Interviewer: What surface of the target does this binder cover?

Designer: A helical patch of mixed nonpolar and polar residues on the histidine-containing phosphotransfer protein of Anisodus tanguticus. The design is a 94-residue minibinder. Every structure and change in binding here is computed by a model, not measured.

Interviewer: The target sequence is: MDKSALKQQQFDRIKSLEDEGLVDCYFRLSYSMKEDHGPSFFLDLVLNFLHDARTVMQHMATALESPVVNFDVLNGHCIKLKGGSSCIGACKIAKECYVFIRAIDNKSKDGCLQALRNIKREYHDLQSKLESVIQLEKEIVTAESSKS

The starting binder is: MKKEVKELLELMLKHLEEGEKIKDEDEFEEVSDKAYKEVEKVIKEYGLEGLKEDEDKGPPIHYFQVASYPDMPKRIRKIFREKGIKEIKKLLSS

The predicted pose of the binder on its target:
Amino acid sequence: MDKSALKQQQFDRIKSLEDEGLVDCYFRLSYSMKEDHGPSFFLDLVLNFLHDARTVMQHMATALESPVVNFDVLNGHCIKLKGGSSCIGACKIAKECYVFIRAIDNKSKDGCLQALRNIKREYHDLQSKLESVIQLEKEIVTAESSKS
Amino acid sequence: MKKEVKELLELMLKHLEEGEKIKDEDEFEEVSDKAYKEVEKVIKEYGLEGLKEDEDKGPPIHYFQVASYPDMPKRIRKIFREKGIKEIKKLLSS
């Protein structure tokens, strides 16, 4: 498949994710920025987010397993996840992080557990949908490298 | 443009230019965290939460937020910082 067709396919997939509401317009904006910032820009951004978000979710789960829940620790982790999600435009994950923060404000361990379950669901749904985006981007990056 | 929006843009620009000068990563993390929180406070106080959805003023707010996020790779923060500085200056000069 030629480079132009691959890029159009990727744009269509990104727009589809935005139309479905899994990401906001800032995900698409980030993709548009690769033209000025190197072929691996978008791939690096997405992979960094998925790795960091998984790590933060693990820390949140561990903190909730403690016999005495430290809500300040949870708040720090959740703010980090919300920030990273907002930076790439992962709007559904960011929304669930807000719910988690409200559960913290109420000192509700059960609310935090439920919100974390929802965060994990949204993360895995997004991750599943991004697998084809990542694979296609790797093909685009490879094609762009052979051109130079 | 409204006075509150102009003040927000000027505050973000000040922080972006200040951040551009910081070489030490530990110092950057401390300074950028304070900058991010200050901007968020102003957004809430002025009721500007919806401005991020504005076609012209939303992207500069986004650029500031990414540039100020310490867990973002340094290369990516620099890209968004430079875009934020450029776009905010353009808005303030129009």

Each step modifies the parent, the best design so far. First is K86R, where binder Lys86 in helix 5 has no stable target contact. True or false: it would favor binding.

Designer: False; predicted binding is about the same. Arginine also finds no steady partner, which probably explains why, although binder Asp71 loses its packing against target Lys80. The parent stays.

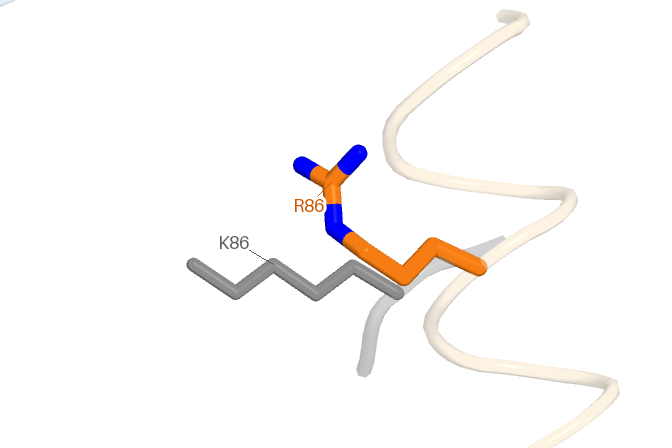
The K86R site, with no target residue near enough to draw; close-ups show old side chains in gray, new ones in orange and target residues in blue. Dashes in these pictures mark polar contacts in a single prediction; the text goes by what most predictions agree on, which may be fewer bonds.

Interviewer: In helix 5, binder Phe80 touches target Met33 and Phe41, and binder Lys83 touches Met33. Is F80P with K83R an improvement?

Designer: No, a predicted regression, and the variant cannot be placed reliably. Proline probably disturbs the helix as well as removing an aromatic contact, but the two substitutions are not separated.

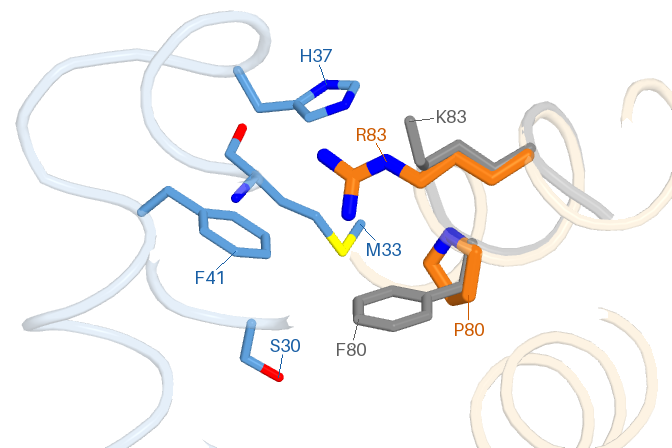
F80P and K83R laid onto the parent's pose, with target Ser30, Met33, His37 and Phe41.

Interviewer: Binder Lys52 in helix 3 rests against target Tyr26 and hydrogen-bonds to it through the backbone. What does K52L do to complex formation?

Designer: It is predicted to leave it essentially unaffected, so lysine stays. Leucine keeps both contacts, suggesting that neither needs the positive charge.

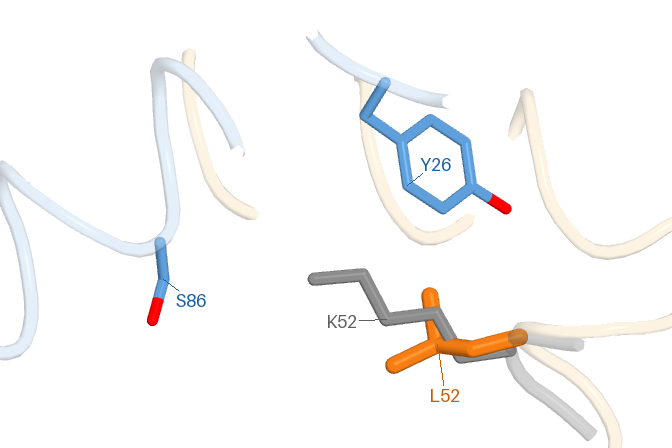
K52L with target Tyr26 and Ser86.

Interviewer: Binder Ile79 in helix 5 lies against target His37 and Phe41. How does I79N compare with the parent?

Designer: It probably underperforms. Asparagine keeps both neighbors and hydrogen-bonds to His37. Some packing appears elsewhere, but binder Met72 loses target Leu45, binder Ile76 loses Phe41, and binder Asp71 loses its salt bridge to target Lys80. The new hydrogen bond may not repay the cost of taking an amide out of water.

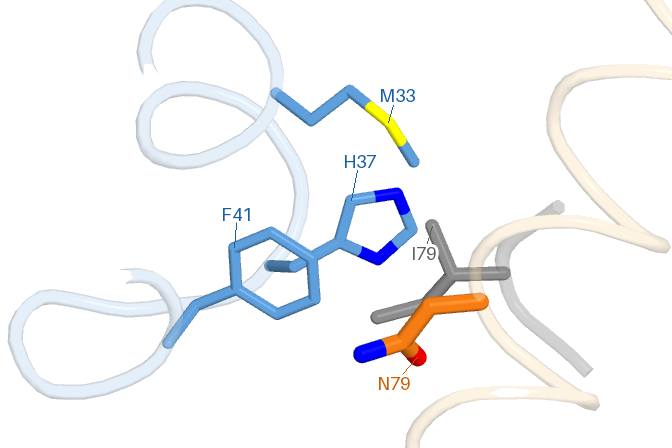
I79N with target Met33, His37 and Phe41.

Interviewer: Binder Pro59 in helix 4 only grazes target Tyr26 and Leu29. Is P59F predicted to strengthen or weaken binding?

Designer: Neither; predicted binding stays about level, and proline remains. Phenylalanine makes fuller contact with both, and gains elsewhere include a salt bridge from binder Glu55 to target Arg28. Binder Lys52 loses its packing against Tyr26, however, so the changes may offset each other.

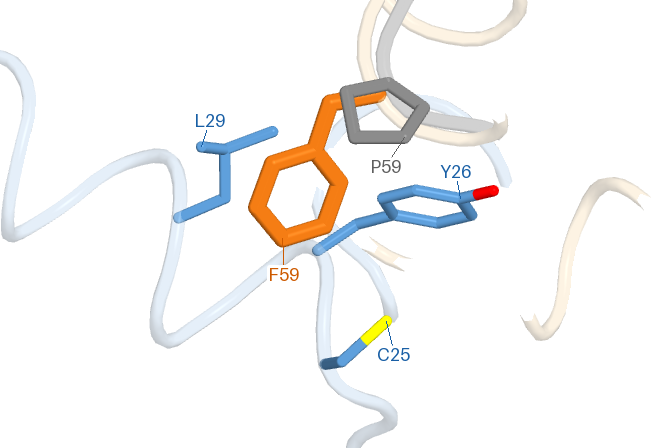
P59F with target Cys25, Tyr26 and Leu29.

Interviewer: F80W enlarges the binder ring that meets target Met33 and Phe41. True or false: it would favor binding.

Designer: False; modelled binding is much the same, so phenylalanine stays. Tryptophan keeps those contacts and reaches target Ser30, while binder Met72 loses target Leu45. The site seems to tolerate a larger aromatic without rewarding it.

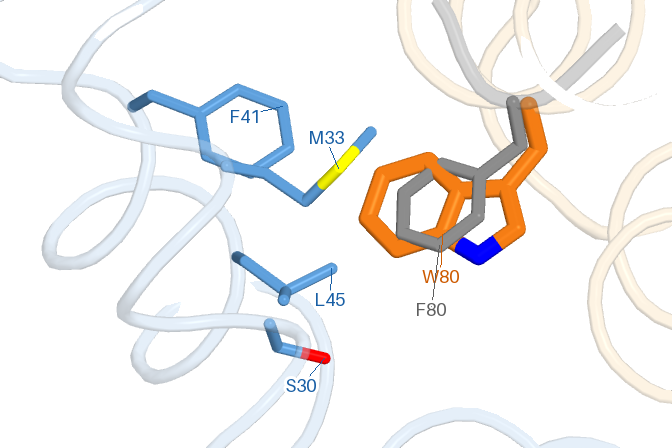
F80W with target Ser30, Met33, Phe41 and Leu45.

Interviewer: Binder Lys52 contacts target Tyr26. Binder Tyr69, in a loop, covers target Gly83, Gly84 and Cys87 and hydrogen-bonds to the backbone of target Lys80. Does K52Y with Y69T improve binding?

Designer: No, the prediction is a regression, with no dependable bound arrangement. Glycines leave a flat surface that a ring can cover and threonine may not, but either substitution could be responsible.

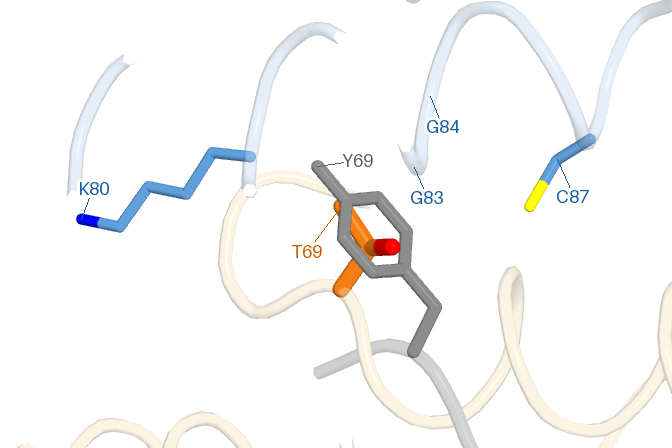
Y69T with target Lys80, Gly83, Gly84 and Cys87.

Interviewer: Binder Tyr63 in helix 4 touches target Leu29. What do you predict for complex formation with Y63H?

Designer: It is expected to be about unchanged, and the parent stays. Histidine meets target Met33 instead. Among other shifts, binder Lys52 gains a salt bridge to target Asp24 while binder Asp71 loses its bridge to target Lys80. This looks like an even trade.

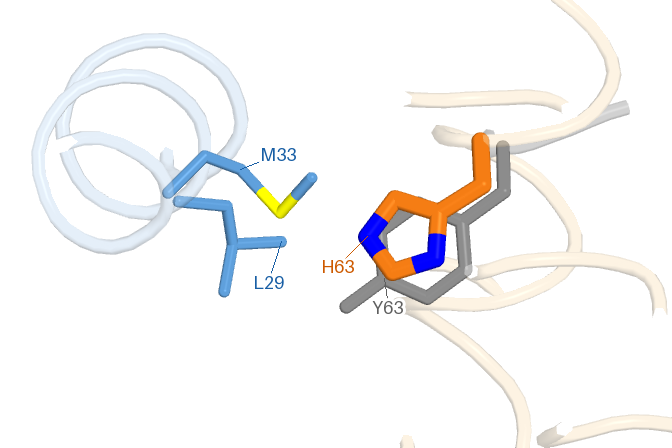
Y63H with target Leu29 and Met33.

Interviewer: Binder Ile79 meets target His37 and Phe41, and binder Lys83 meets target Met33. How does I79L with K83F measure up?

Designer: It probably underperforms the parent by a wide margin. No trustworthy placement emerges, so contacts cannot explain the loss or assign it to either substitution.

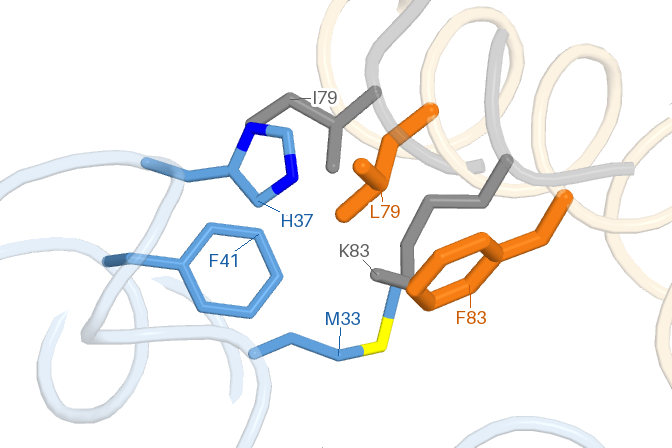
I79L and K83F with target Met33, His37 and Phe41.

Interviewer: F80T replaces the binder ring beside target Met33 and Phe41. Does it strengthen or weaken binding?

Designer: It is predicted to weaken it greatly, leaving the binder's position uncertain. Threonine is small, polar and less suited to helices. Since tryptophan is tolerated, this nonpolar patch probably needs a large side chain to cover it.

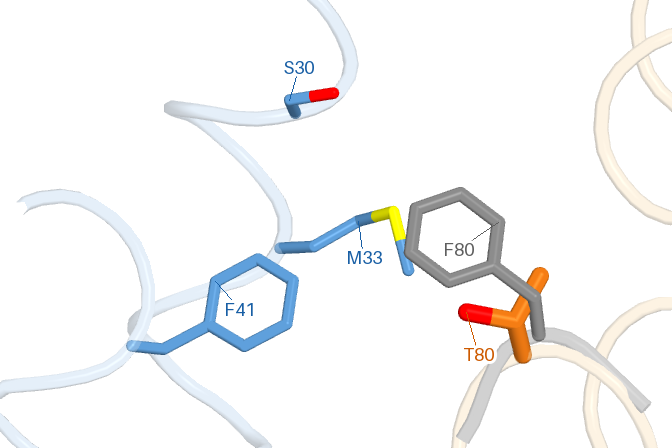
F80T laid onto the parent's pose, with target Ser30, Met33 and Phe41.

Interviewer: In helix 5, binder Ile76 touches target Phe41 and Leu45, and binder Ile79 touches target His37 and Phe41. True or false: I76T with I79E would favor binding.

Designer: False; it is predicted to disfavor binding, and no reliable complex emerges. Both substitutions put polar groups where hydrocarbon met Phe41, a plausible cost, though their shares are unknown.

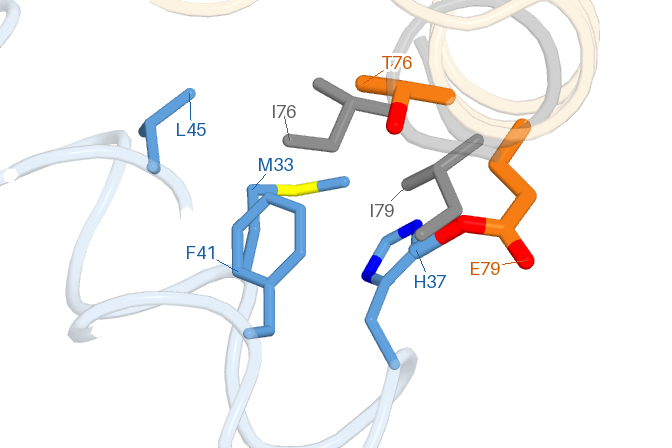
I76T and I79E with target Met33, His37, Phe41 and Leu45.

Interviewer: Binder His62 in helix 4 touches target Tyr26 and Cys87, hydrogen-bonding to the latter's backbone. Binder Tyr69 covers the neighboring target glycines. Is H62N with Y69R an improvement?

Designer: No, a large predicted regression, without a convincing bound structure. Removing both rings may uncover the surface around Cys87, but neither substitution is tested alone. The starting design is still the parent.

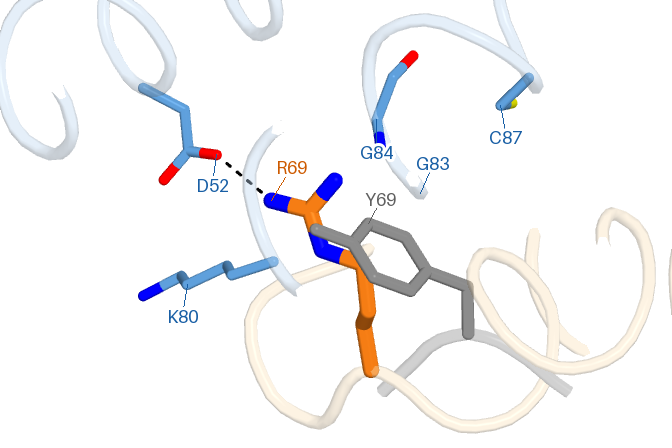
Y69R with target Asp52, Lys80, Gly83, Gly84 and Cys87.

Interviewer: I79A shortens the binder side chain against target His37 and Phe41. What happens to complex formation?

Designer: It is predicted to be favored, and this variant becomes the parent. Alanine keeps both neighbors, so the contacts alone do not explain the gain. Perhaps a small, nonpolar, helix-friendly residue fits this spot best. That agrees with the losses for asparagine, leucine and glutamate, though the latter two come with other substitutions.

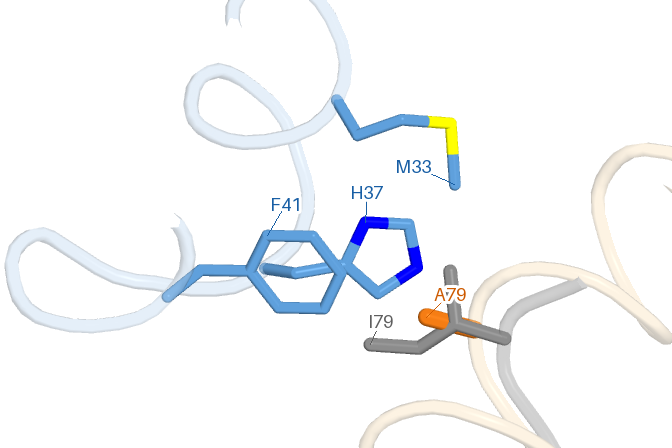
I79A with target Met33, His37 and Phe41.

Interviewer: With Ala79 in the binder, evaluate I76F, where isoleucine contacts target Phe41 and Leu45.

Designer: It probably outperforms the parent by a wide margin, and it is carried forward. Phenylalanine keeps both contacts and reaches target Asp44, likely filling the space more completely. Elsewhere, binder His62 trades packing against target Cys87 for Leu29 and Ser30. Binder Lys52 gains a salt bridge to target Asp24, while it and binder Gly58 lose backbone hydrogen bonds to target Tyr26.

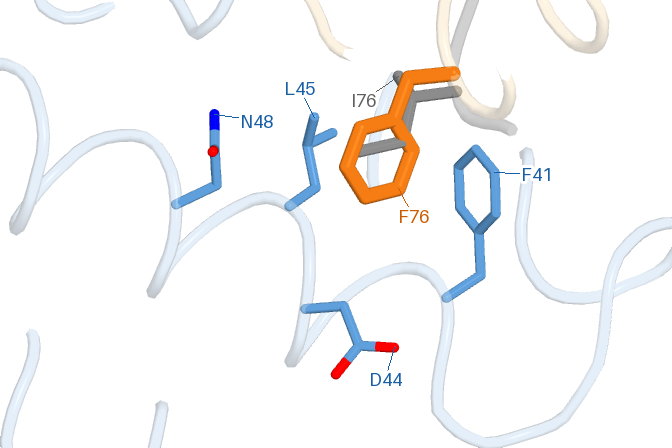
I76F with target Phe41, Asp44, Leu45 and Asn48.

Interviewer: Besides that bridge, binder Lys52 now touches target Cys25 and Tyr26. Binder Val66 in helix 4 touches target Cys87. Does K52F with V66Y strengthen or weaken binding?

Designer: It is predicted to weaken it sharply, so the parent stays. The binder shifts: its Phe52 only brushes target Lys82, its Tyr66 meets target Leu45, Gly84 and Cys87, and its His62 leaves target Leu29 and Ser30. Tyrosine's bulk may force the move, the lost salt bridge may matter, or both.

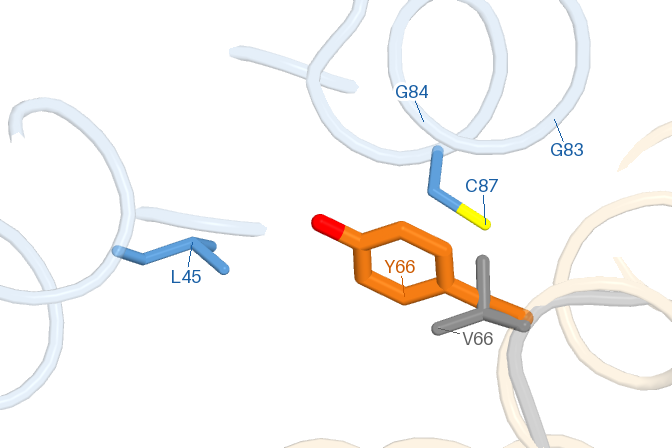
V66Y with the parent laid onto the new pose, showing target Leu45, Gly83, Gly84 and Cys87.

Interviewer: Binder Pro59 now rests on target Leu29, and binder Phe76 on target Phe41, Asp44 and Leu45. True or false: P59G with F76I would favor binding.

Designer: False; it is predicted to disfavor binding strongly, and neither is kept. Glycine hardly reaches Leu29, isoleucine gives up Asp44, and binder Phe80 loses Leu45, among other losses. Undoing I76F probably costs much, given its earlier effect alone, though flexible glycine may also loosen helix 4.

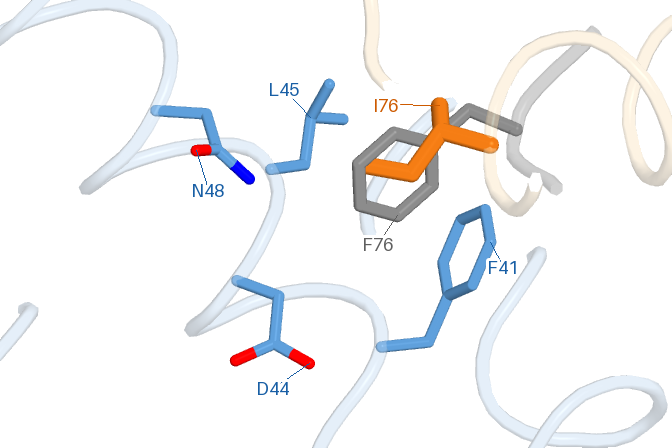
F76I with target Phe41, Asp44, Leu45 and Asn48.

Interviewer: In the loop, binder Tyr69 covers target Gly83, Gly84 and Cys87 and hydrogen-bonds to the backbones of target Lys80 and Gly84. Binder Asp71 touches Lys80. Is Y69E with D71A an improvement?

Designer: Yes, a predicted improvement, and both are kept. Glutamate touches Gly83 and Cys87 without those hydrogen bonds, and alanine still meets Lys80. Binder Ala79 gains a backbone hydrogen bond to target His37, while binder Met72 loses target Leu45. These contacts do not clearly explain the gain, and neither substitution can take sole credit.

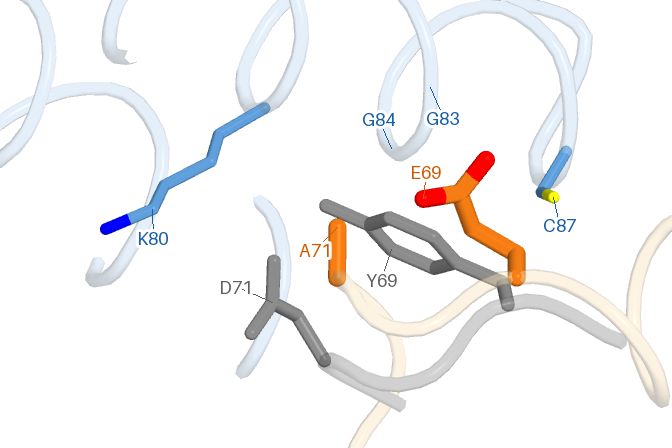
Y69E and D71A with target Lys80, Gly83, Gly84 and Cys87.

Interviewer: Which design is best overall?

Designer: The one carrying I79A, I76F, Y69E and D71A. It is predicted to bind far better than the start, with a confidently modelled interface.

Its sequence is: MKKEVKELLELMLKHLEEGEKIKDEDEFEEVSDKAYKEVEKVIKEYGLEGLKEDEDKGPPIHYFQVASEPAMPKRFRKAFREKGIKEIKKLLSS

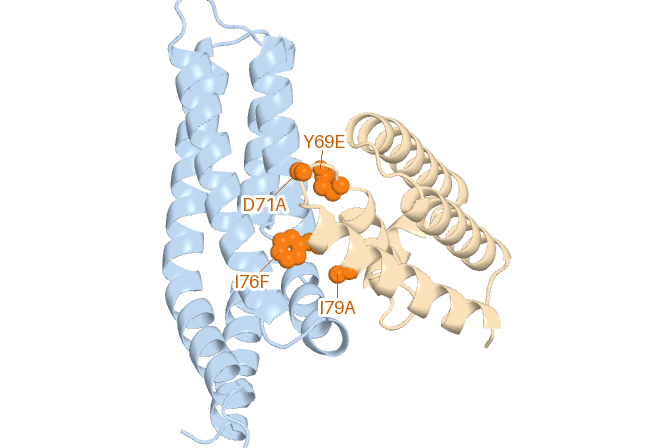
The final complex, with the target in pale blue, the binder in pale orange and side chains that differ from the start as orange spheres.

Interviewer: What does this target want from a binder?

Designer: The predictions favor a helix 5 that covers target Met33, Phe41 and Leu45 with large aromatics at binder positions 76 and 80, beside a small alanine at 79. In the final model, salt bridges flank this core, from binder Arg75 to target Asp44 and from binder Lys83 to target Asp36.

Near target Cys87, they favor keeping binder His62 and Val66 and combining Glu69 with Ala71, though all that evidence comes from paired substitutions. The single changes at binder positions 52, 59, 63 and 86 make little predicted difference.

The predictions argue against threonine at 80 and asparagine at 79 and, less certainly, against proline at 80, a polar residue at 76 and aromatic bulk at 66 or 83.